Scientist: The target is a cytidine deaminase from Kickxellaceae. Where does our nanobody sit?

Colleague: It is modelled against the target's N-terminal strand, the following helix and a nearby turn. All structures and outcomes here come from comparing computed predictions, not from measurement.

Scientist: Here is the target: MFQFTFEEPSDQQSVELVRCSLEARENSHSPYSKLRVGASIRAVGGRIFNGCNIESCSYSPTICAERVAVASAVAAGYTQFEAIAISSDLKDAITPCGVCRQFMREFSKDLPILLVRSDGMVCRTDLTELLPGSFGPDSLDQPHRAV

And the starting nanobody: EVQLVESGGGVVQPGGSLRLSCAASGFTFSKYMMYWYRQAAGIERELIASIFYDGFTIYVDSVKGRFTISRDNSENTMYLQMNSLRAEDTGLYYCARMKSRSRYRPGGSDDDDYYWGQGTLVTVSS

Co-folded model of the target and the binder:
């Protein structure tokens, strides 16, 4: 089992990101699971983009909060990121699913991640820890074999 | 020494209001998040609200819209304004401050992770 160590967010930037993720969670469309998830990603330069989970009754079109946040940032022209916070209304913090981990990996190998517990405490981790040995854009820089 | 002292509890009818206070000493109050917990008889303490050092607030759904947590950093005091009280709000109310770190412990208690006050009793009855 992945072990979490929780602490108060001590710096102003982390507090702001945690707050945004908790506010974003409130906009969730989750009538089927009843689980609200929020995400907020801070781009280089300080701009924050929010996301919340959007469930489909046919299940597979469902989109996670993390991917909504990243997609919103990319659609606005931001592809360099400083950190993402992920919140839910579960008692304990949740981690991103594998699809979301790979999606974030496109933009950063080591993206800092704040896992937000329902009381506002955070577990600090990063994408290197959550997706070790991952395939990413730098993997495609290797030379192809000569024919 | 960290000390937290709750006050303001009492007996109130359903639909009534109470304001709880938590006087803090022994630490730099303005640098810490603060919490309100409550405990009904025979149940573990449950978090009901958190307040960040800059005044940002989080509530559990059962109290959202009825309770307001606030802080006065110049008075080292946290408050809980409780409106529209219901019978299920009856319990012992604690203010709390996190110790330095909290490790996830499946099935564990929050008691070891916080400094606690003595509690103030709120009774909602006809």
């Amino acid at each position: 089992m992945f072990q979490f160590t929780f602490e108060e967010p001590s710096d102003q930037q982390s507090v702001e990101l945690v707050r945004c993720s908790l506010e974003a969670r409130e906009n969730s469309h989750s009538p089927y699971s009843k689980l609200r998830v929020g995400a907020s990603i801070r781009a280089v330069g300080g701009r924050i983009f929010n996301g919340c989970n959007i469930e489909s009754c046919s299940y597979s079109p469902t989109i996670c909060a993390e991917r909504v946040a990243v997609a919103s940032a990319v659609a606005a022209g931001y592809t360099q990121f400083e950190a993402i916070a992920i919140s839910s209304d579960l008692k304990d913090a949740i981690t991103p699913c594998g699809v979301c981990r790979q999606f974030m990996r496109e933009f950063s190998k080591d993206l800092p991640i704040l896992l937000v517990r329902s009381d506002g405490m955070v577990c600090r981790t990063d994408l290197t820890e959550l997706l070790p040995g991952s395939f990413g854009p730098d993997s495609l820089d290797q030379p192809h074999r000569a024919v | 020494e960290v000390q937290l002292v709750e006050s303001g509890g009492g007996v109130v009818q359903p639909g009534g209001s109470l304001r709880l206070s938590c006087a803090a000493s022994g630490f730099t109050f303005s640098k810490y998040m603060m919490y309100w917990y409550r405990q009904a008889a025979g149940i573990e303490r449950e978090l009901i609200a958190s307040i960040f050092y800059d005044g940002f607030t989080i509530y559990v759904d059962s109290v959202k819209g009825r309770f307001t947590i606030s802080r006065d950093n110049s008075e080292n005091t946290m408050y809980l304004q409780m409106n529209s009280l219901r019978a299920e709000d009856t319990g012992l109310y604690y203010c709390a401050r996190m110790k330095s770190r909290s490790r996830y412990r499946p099935g564990g208690s929050d008691d070891d992770d916080y400094y606690w006050g003595q509690g103030t009793l709120v009774t909602v009855s006809s």

Numbering is sequential along each chain, with no antibody scheme. What do the nanobody mutations Tyr53 to Phe and Arg105 to Ser do?

Colleague: The variant is more likely to bind, by the model, and becomes the parent for the next round. Without its hydroxyl, the CDR2 ring keeps target Val15 and adds Ser10, perhaps fitting that partly nonpolar patch better. Position 105 makes no lasting contact either way, but its share cannot be separated.

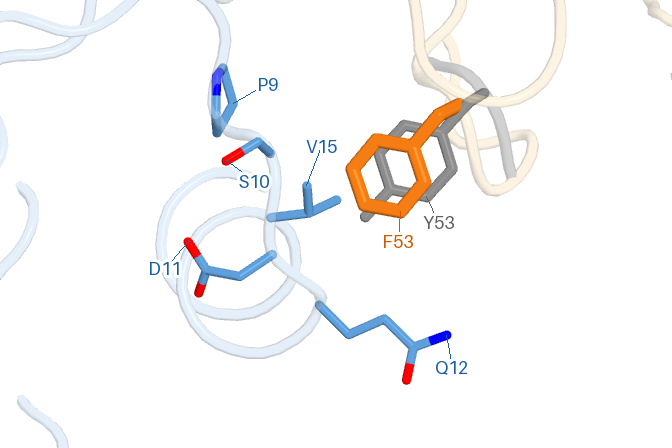
Tyr53 to Phe near target Ser10 and Val15, with the old side chain gray, the new orange and target residues blue. These views use one predicted model apiece and draw its polar contacts as dashes; the text follows the consensus of the predictions, so the two can differ.

Scientist: And Phe52 to Leu, Ser102 to Arg and Tyr104 to Arg?

Colleague: Binding is more likely, the model says, so all three carry forward. Arg102 in CDR3 forms a salt bridge with target Glu7, which may outweigh some lost packing. Leu52 keeps target Pro9 and Val15 but leaves Val18 and Gly120, while Arg104 trades target Phe4 for a hydrogen bond to Gln3.

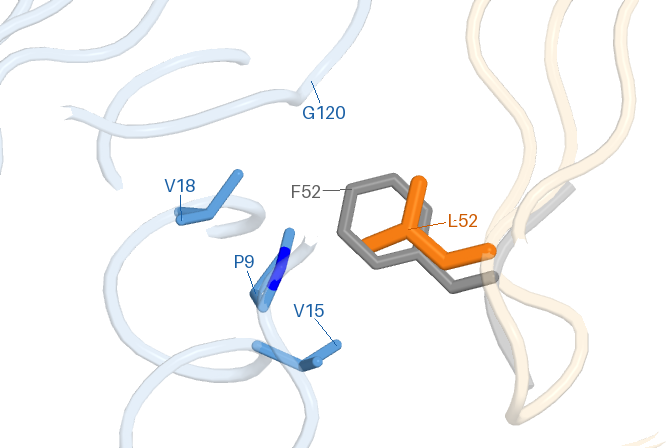
Phe52 to Leu beside target Pro9, Val15, Val18 and Gly120.

Scientist: What about Lys31 to Asp, Met98 to Leu and Arg101 to Lys?

Colleague: That is predicted less likely to bind, and the parent stays. Lys101 keeps the backbone hydrogen bond to target Glu8 but loses arginine's packing and salt bridge there, a plausible cost. The other mutations leave their contacts unchanged.

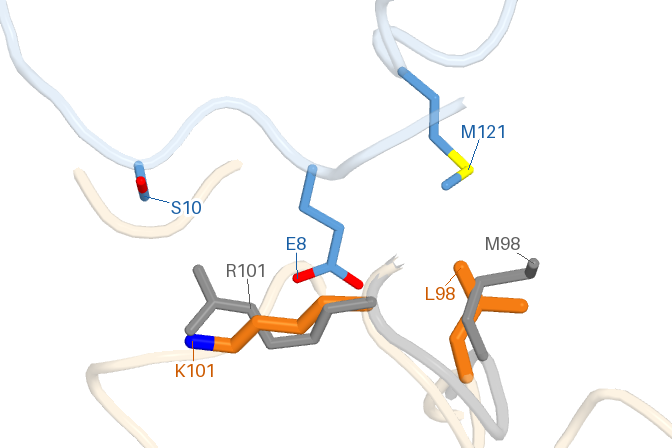
Arg101 to Lys and Met98 to Leu near target Glu8 and Met121.

Scientist: Asp54 to Glu with Arg101 to Tyr?

Colleague: Far less likely to bind, by the model. Tyrosine cannot replace Arg101's charge pairing with target Glu8, while Asp54 only grazes the target helix in this parent. The variant has no reliable placement, so the cause is uncertain.

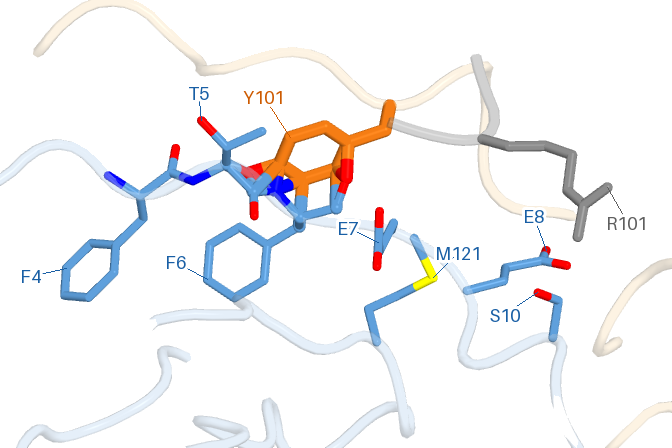
Arg101 to Tyr near target Glu7 and Glu8.

Scientist: How about Phe53 to Asn, Ile58 to Ser and Arg103 to Ile?

Colleague: The model makes binding far less likely and cannot place the nanobody with confidence. In the parent, Phe53 covers target Pro9 through Asp11 and Val15, Ile58 rests on target Leu22, and Arg103 bonds to target Phe6's backbone. Small polar replacements at 53 and 58 may sacrifice that packing.

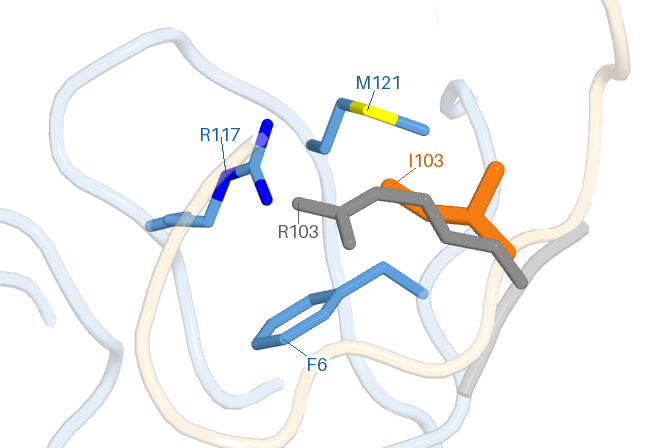
Arg103 to Ile near target Phe6, Arg117 and Met121.

Scientist: Arg101 to Ile and Tyr114 to Val?

Colleague: This pair is less likely to bind in the prediction. Ile101 loses both the backbone bond and the salt bridge to target Glu8. That probably matters more than losing Tyr114's faint contact with target Arg117 and Asp119.

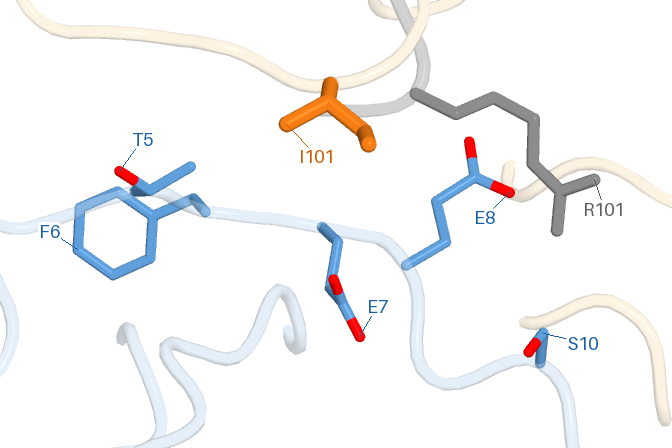
Arg101 to Ile along target Thr5 through Glu8.

Scientist: What happens with Tyr32 to Arg and Arg103 to Ile?

Colleague: By the model, it is far more likely to bind, and it becomes the parent. Arg32 in CDR1 makes a salt bridge with target Glu8, which tyrosine only brushes. Ile103 keeps the backbone bond to target Phe6 while removing a positive charge beside target Arg117. Added attraction and relieved repulsion may both contribute.

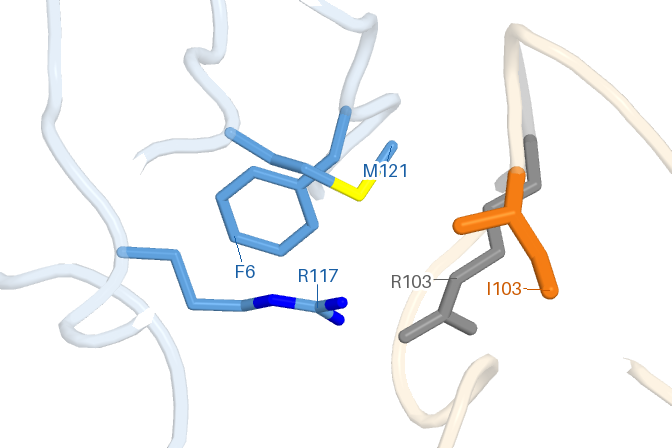
Arg103 to Ile beside target Phe6, Arg117 and Met121.

Scientist: Then Met33 to Leu, Phe53 to Asp and Arg102 to Lys?

Colleague: Predicted binding becomes less likely. Leu33 holds target Glu8 but loses methionine's reach to Asp119, Gly120 and Met121. Asp53 merely skims the target loop that phenylalanine covers. Lys102 preserves the bridge to target Glu7, so lost packing seems the likelier cause.

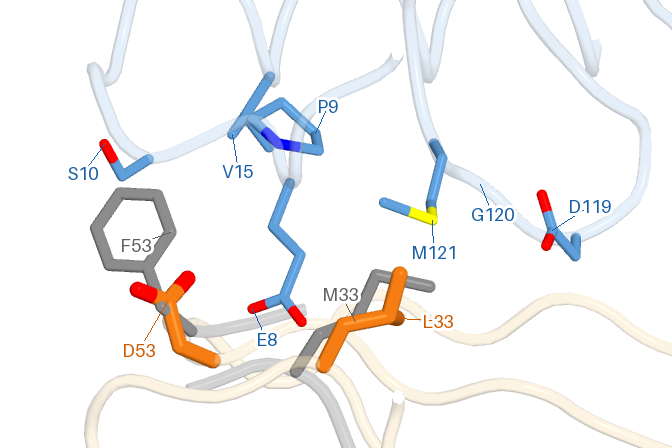
Met33 to Leu and Phe53 to Asp near target Glu8, Pro9 and Met121.

Scientist: Arg32 to Tyr, Met98 to Leu and Ile103 to Val?

Colleague: Together they leave it far less likely to bind, according to the model. Tyr32 gives up the salt bridge to target Glu8. Leu98 and Val103 both gain contact with target Met121, which suggests that extra packing there cannot replace the charge pair.

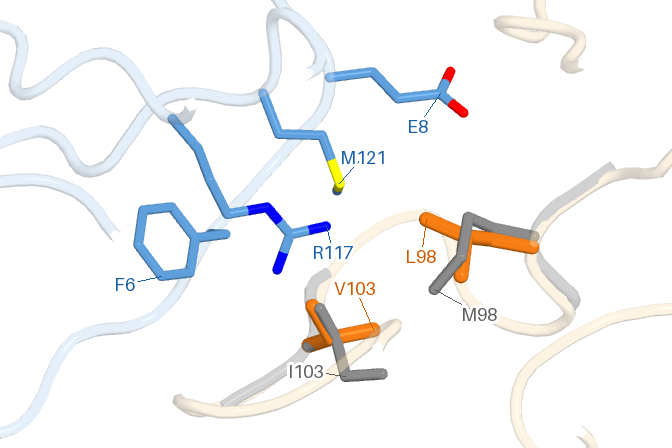
Ile103 to Val and Met98 to Leu near target Phe6 and Met121.

Scientist: What of Phe53 to Leu and Asp54 to Ile?

Colleague: The model rates this far less likely to bind. Leu53 retains only target Ser10 from the ring's broad footprint. Ile54 still meets target Val15, but its side chain cannot hydrogen-bond to target Gln12. Hydrophobicity alone seems insufficient here.

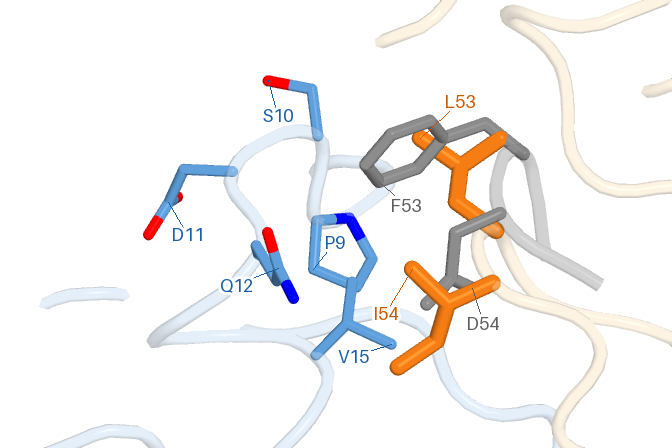
Phe53 to Leu and Asp54 to Ile beside target Ser10, Gln12 and Val15.

Scientist: Asp54 to Asn with Ile103 to Arg?

Colleague: It comes out less likely to bind, as modelled. Asn54 preserves the hydrogen bond to target Gln12, whereas Arg103 puts positive charge back beside target Arg117. Repulsion is a reasonable inference, though the round doesn't isolate it.

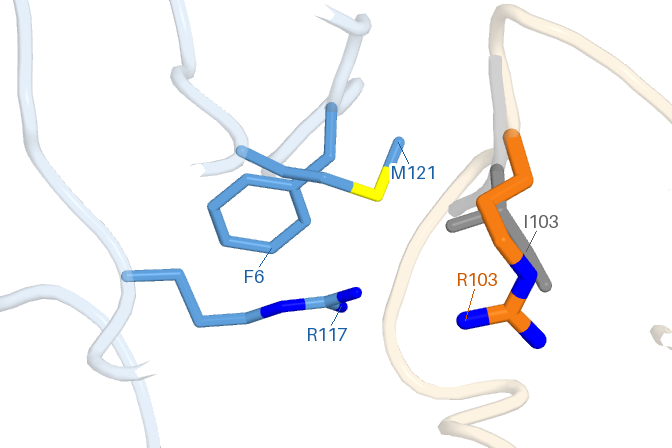
Ile103 to Arg near target Phe6 and Arg117.

Scientist: And Leu52 to Gly with Ser105 to Ala?

Colleague: Less likely to bind than the parent, the model predicts. Glycine has no side chain to lay against target Pro9 and Val15. Ala105 keeps the backbone bond to target Phe4, but loses serine's packing there and its hydrogen bond to target Asp92. Either mutation could matter.

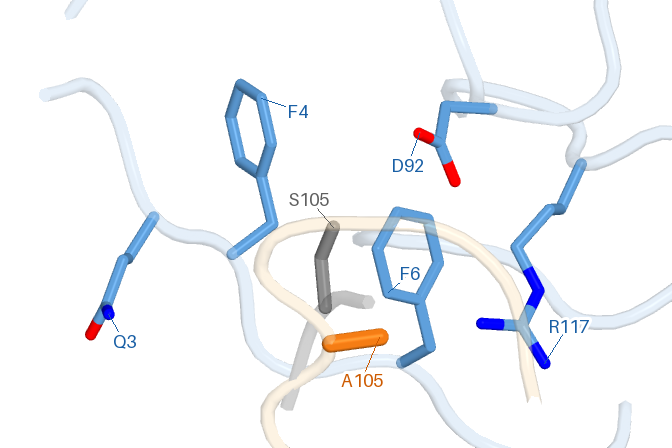
Ser105 to Ala near target Phe4 and Asp92.

Scientist: How do Phe56 to Lys and Ile58 to His fare?

Colleague: Binding is computed to be far less likely, with no dependable pose. In the parent, both residues lie against target Leu22, and Phe56 also meets target Arg19. More polar side chains probably suit that leucine poorly, and lysine could repel the arginine.

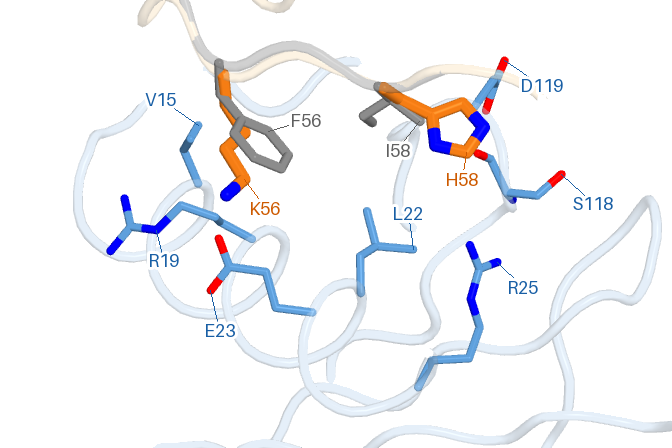
Phe56 to Lys and Ile58 to His, overlaid on the parent's pose, near target Arg19 and Leu22.

Scientist: Leu52 to Gly with Arg102 to Asn?

Colleague: This variant is far less likely to bind, by the model. Gly52 again loses its contacts, and neutral Asn102 touches target Thr5 instead of pairing with Glu7. The drop exceeds that of the other Gly52 round, which points to the salt bridge's value.

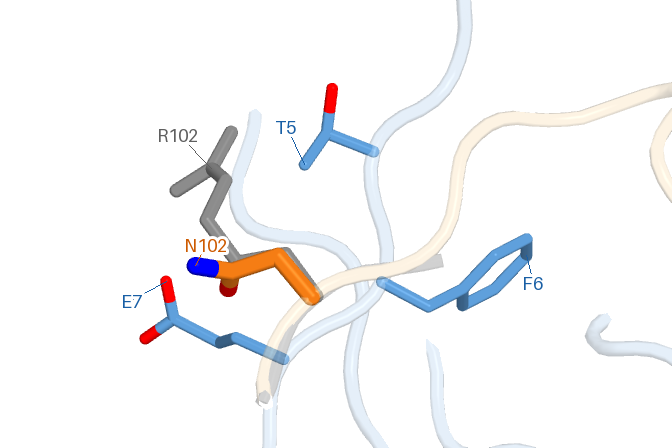
Arg102 to Asn beside target Thr5, Phe6 and Glu7.

Scientist: Met33 to Phe and Ser100 to Asp?

Colleague: The model finds it less likely to bind, so the parent stands. Phe33 gains target Pro9 and Val15 but leaves Asp119 and Met121, and nanobody Tyr35 and Ser50 lose their hydrogen bonds to target Asp119. The rigid ring may disturb that fit. Asp100 loses serine's marginal contact with target Glu8.

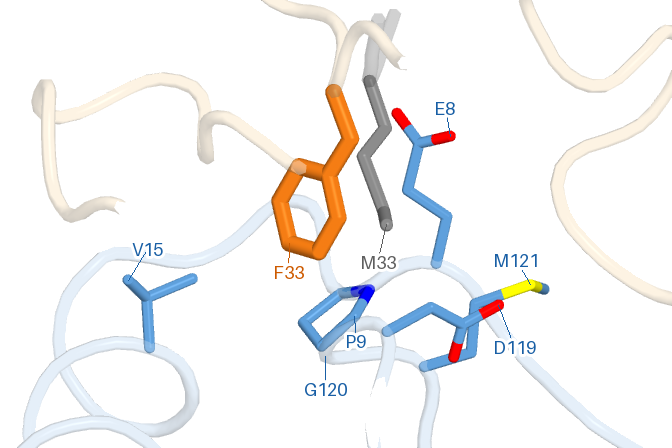
Met33 to Phe among target Pro9, Val15, Asp119 and Met121.

Scientist: Which design is best overall?

Colleague: The one from round seven, predicted far more likely to bind than the start. It carries Arg32, Leu52, Phe53, Arg102, Ile103, Arg104 and Ser105: EVQLVESGGGVVQPGGSLRLSCAASGFTFSKRMMYWYRQAAGIERELIASILFDGFTIYVDSVKGRFTISRDNSENTMYLQMNSLRAEDTGLYYCARMKSRRIRSPGGSDDDDYYWGQGTLVTVSS

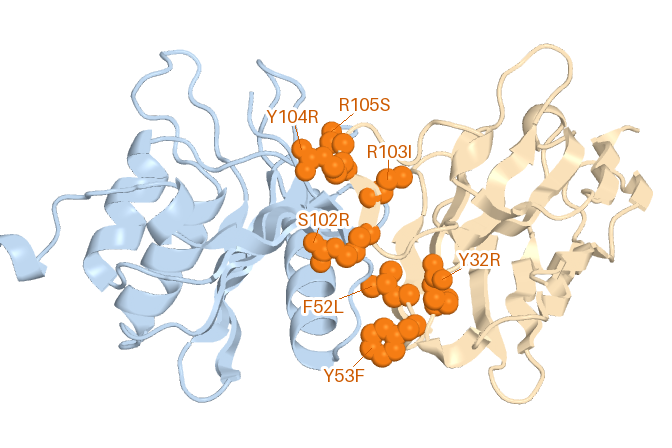
The final complex, with the target pale blue, the nanobody pale orange and side chains that differ from the start as orange spheres.

Scientist: So what does this target want from a binder?

Colleague: The mutations come in groups, so individual roles are inferred. The predictions favor arginines at nanobody 32 and 102, facing target Glu8 and Glu7, and uncharged Ile103 near target Arg117. Nanobody Arg101, Ile103 and Ser105 pair with the target's N-terminal backbone.

For packing, they favor flexible Met33 against the target's turn, Leu52 and aromatic Phe53 over target Pro9 and Val15, and hydrophobic Phe56 and Ile58 on target Leu22. Nanobody Tyr35 and Ser50 supply hydrogen bonds to target Asp119, and Asp54 to target Gln12. They disfavor giving up the glutamate salt bridges, placing positive charge beside target Arg117, and making CDR2's packing residues much smaller or more polar.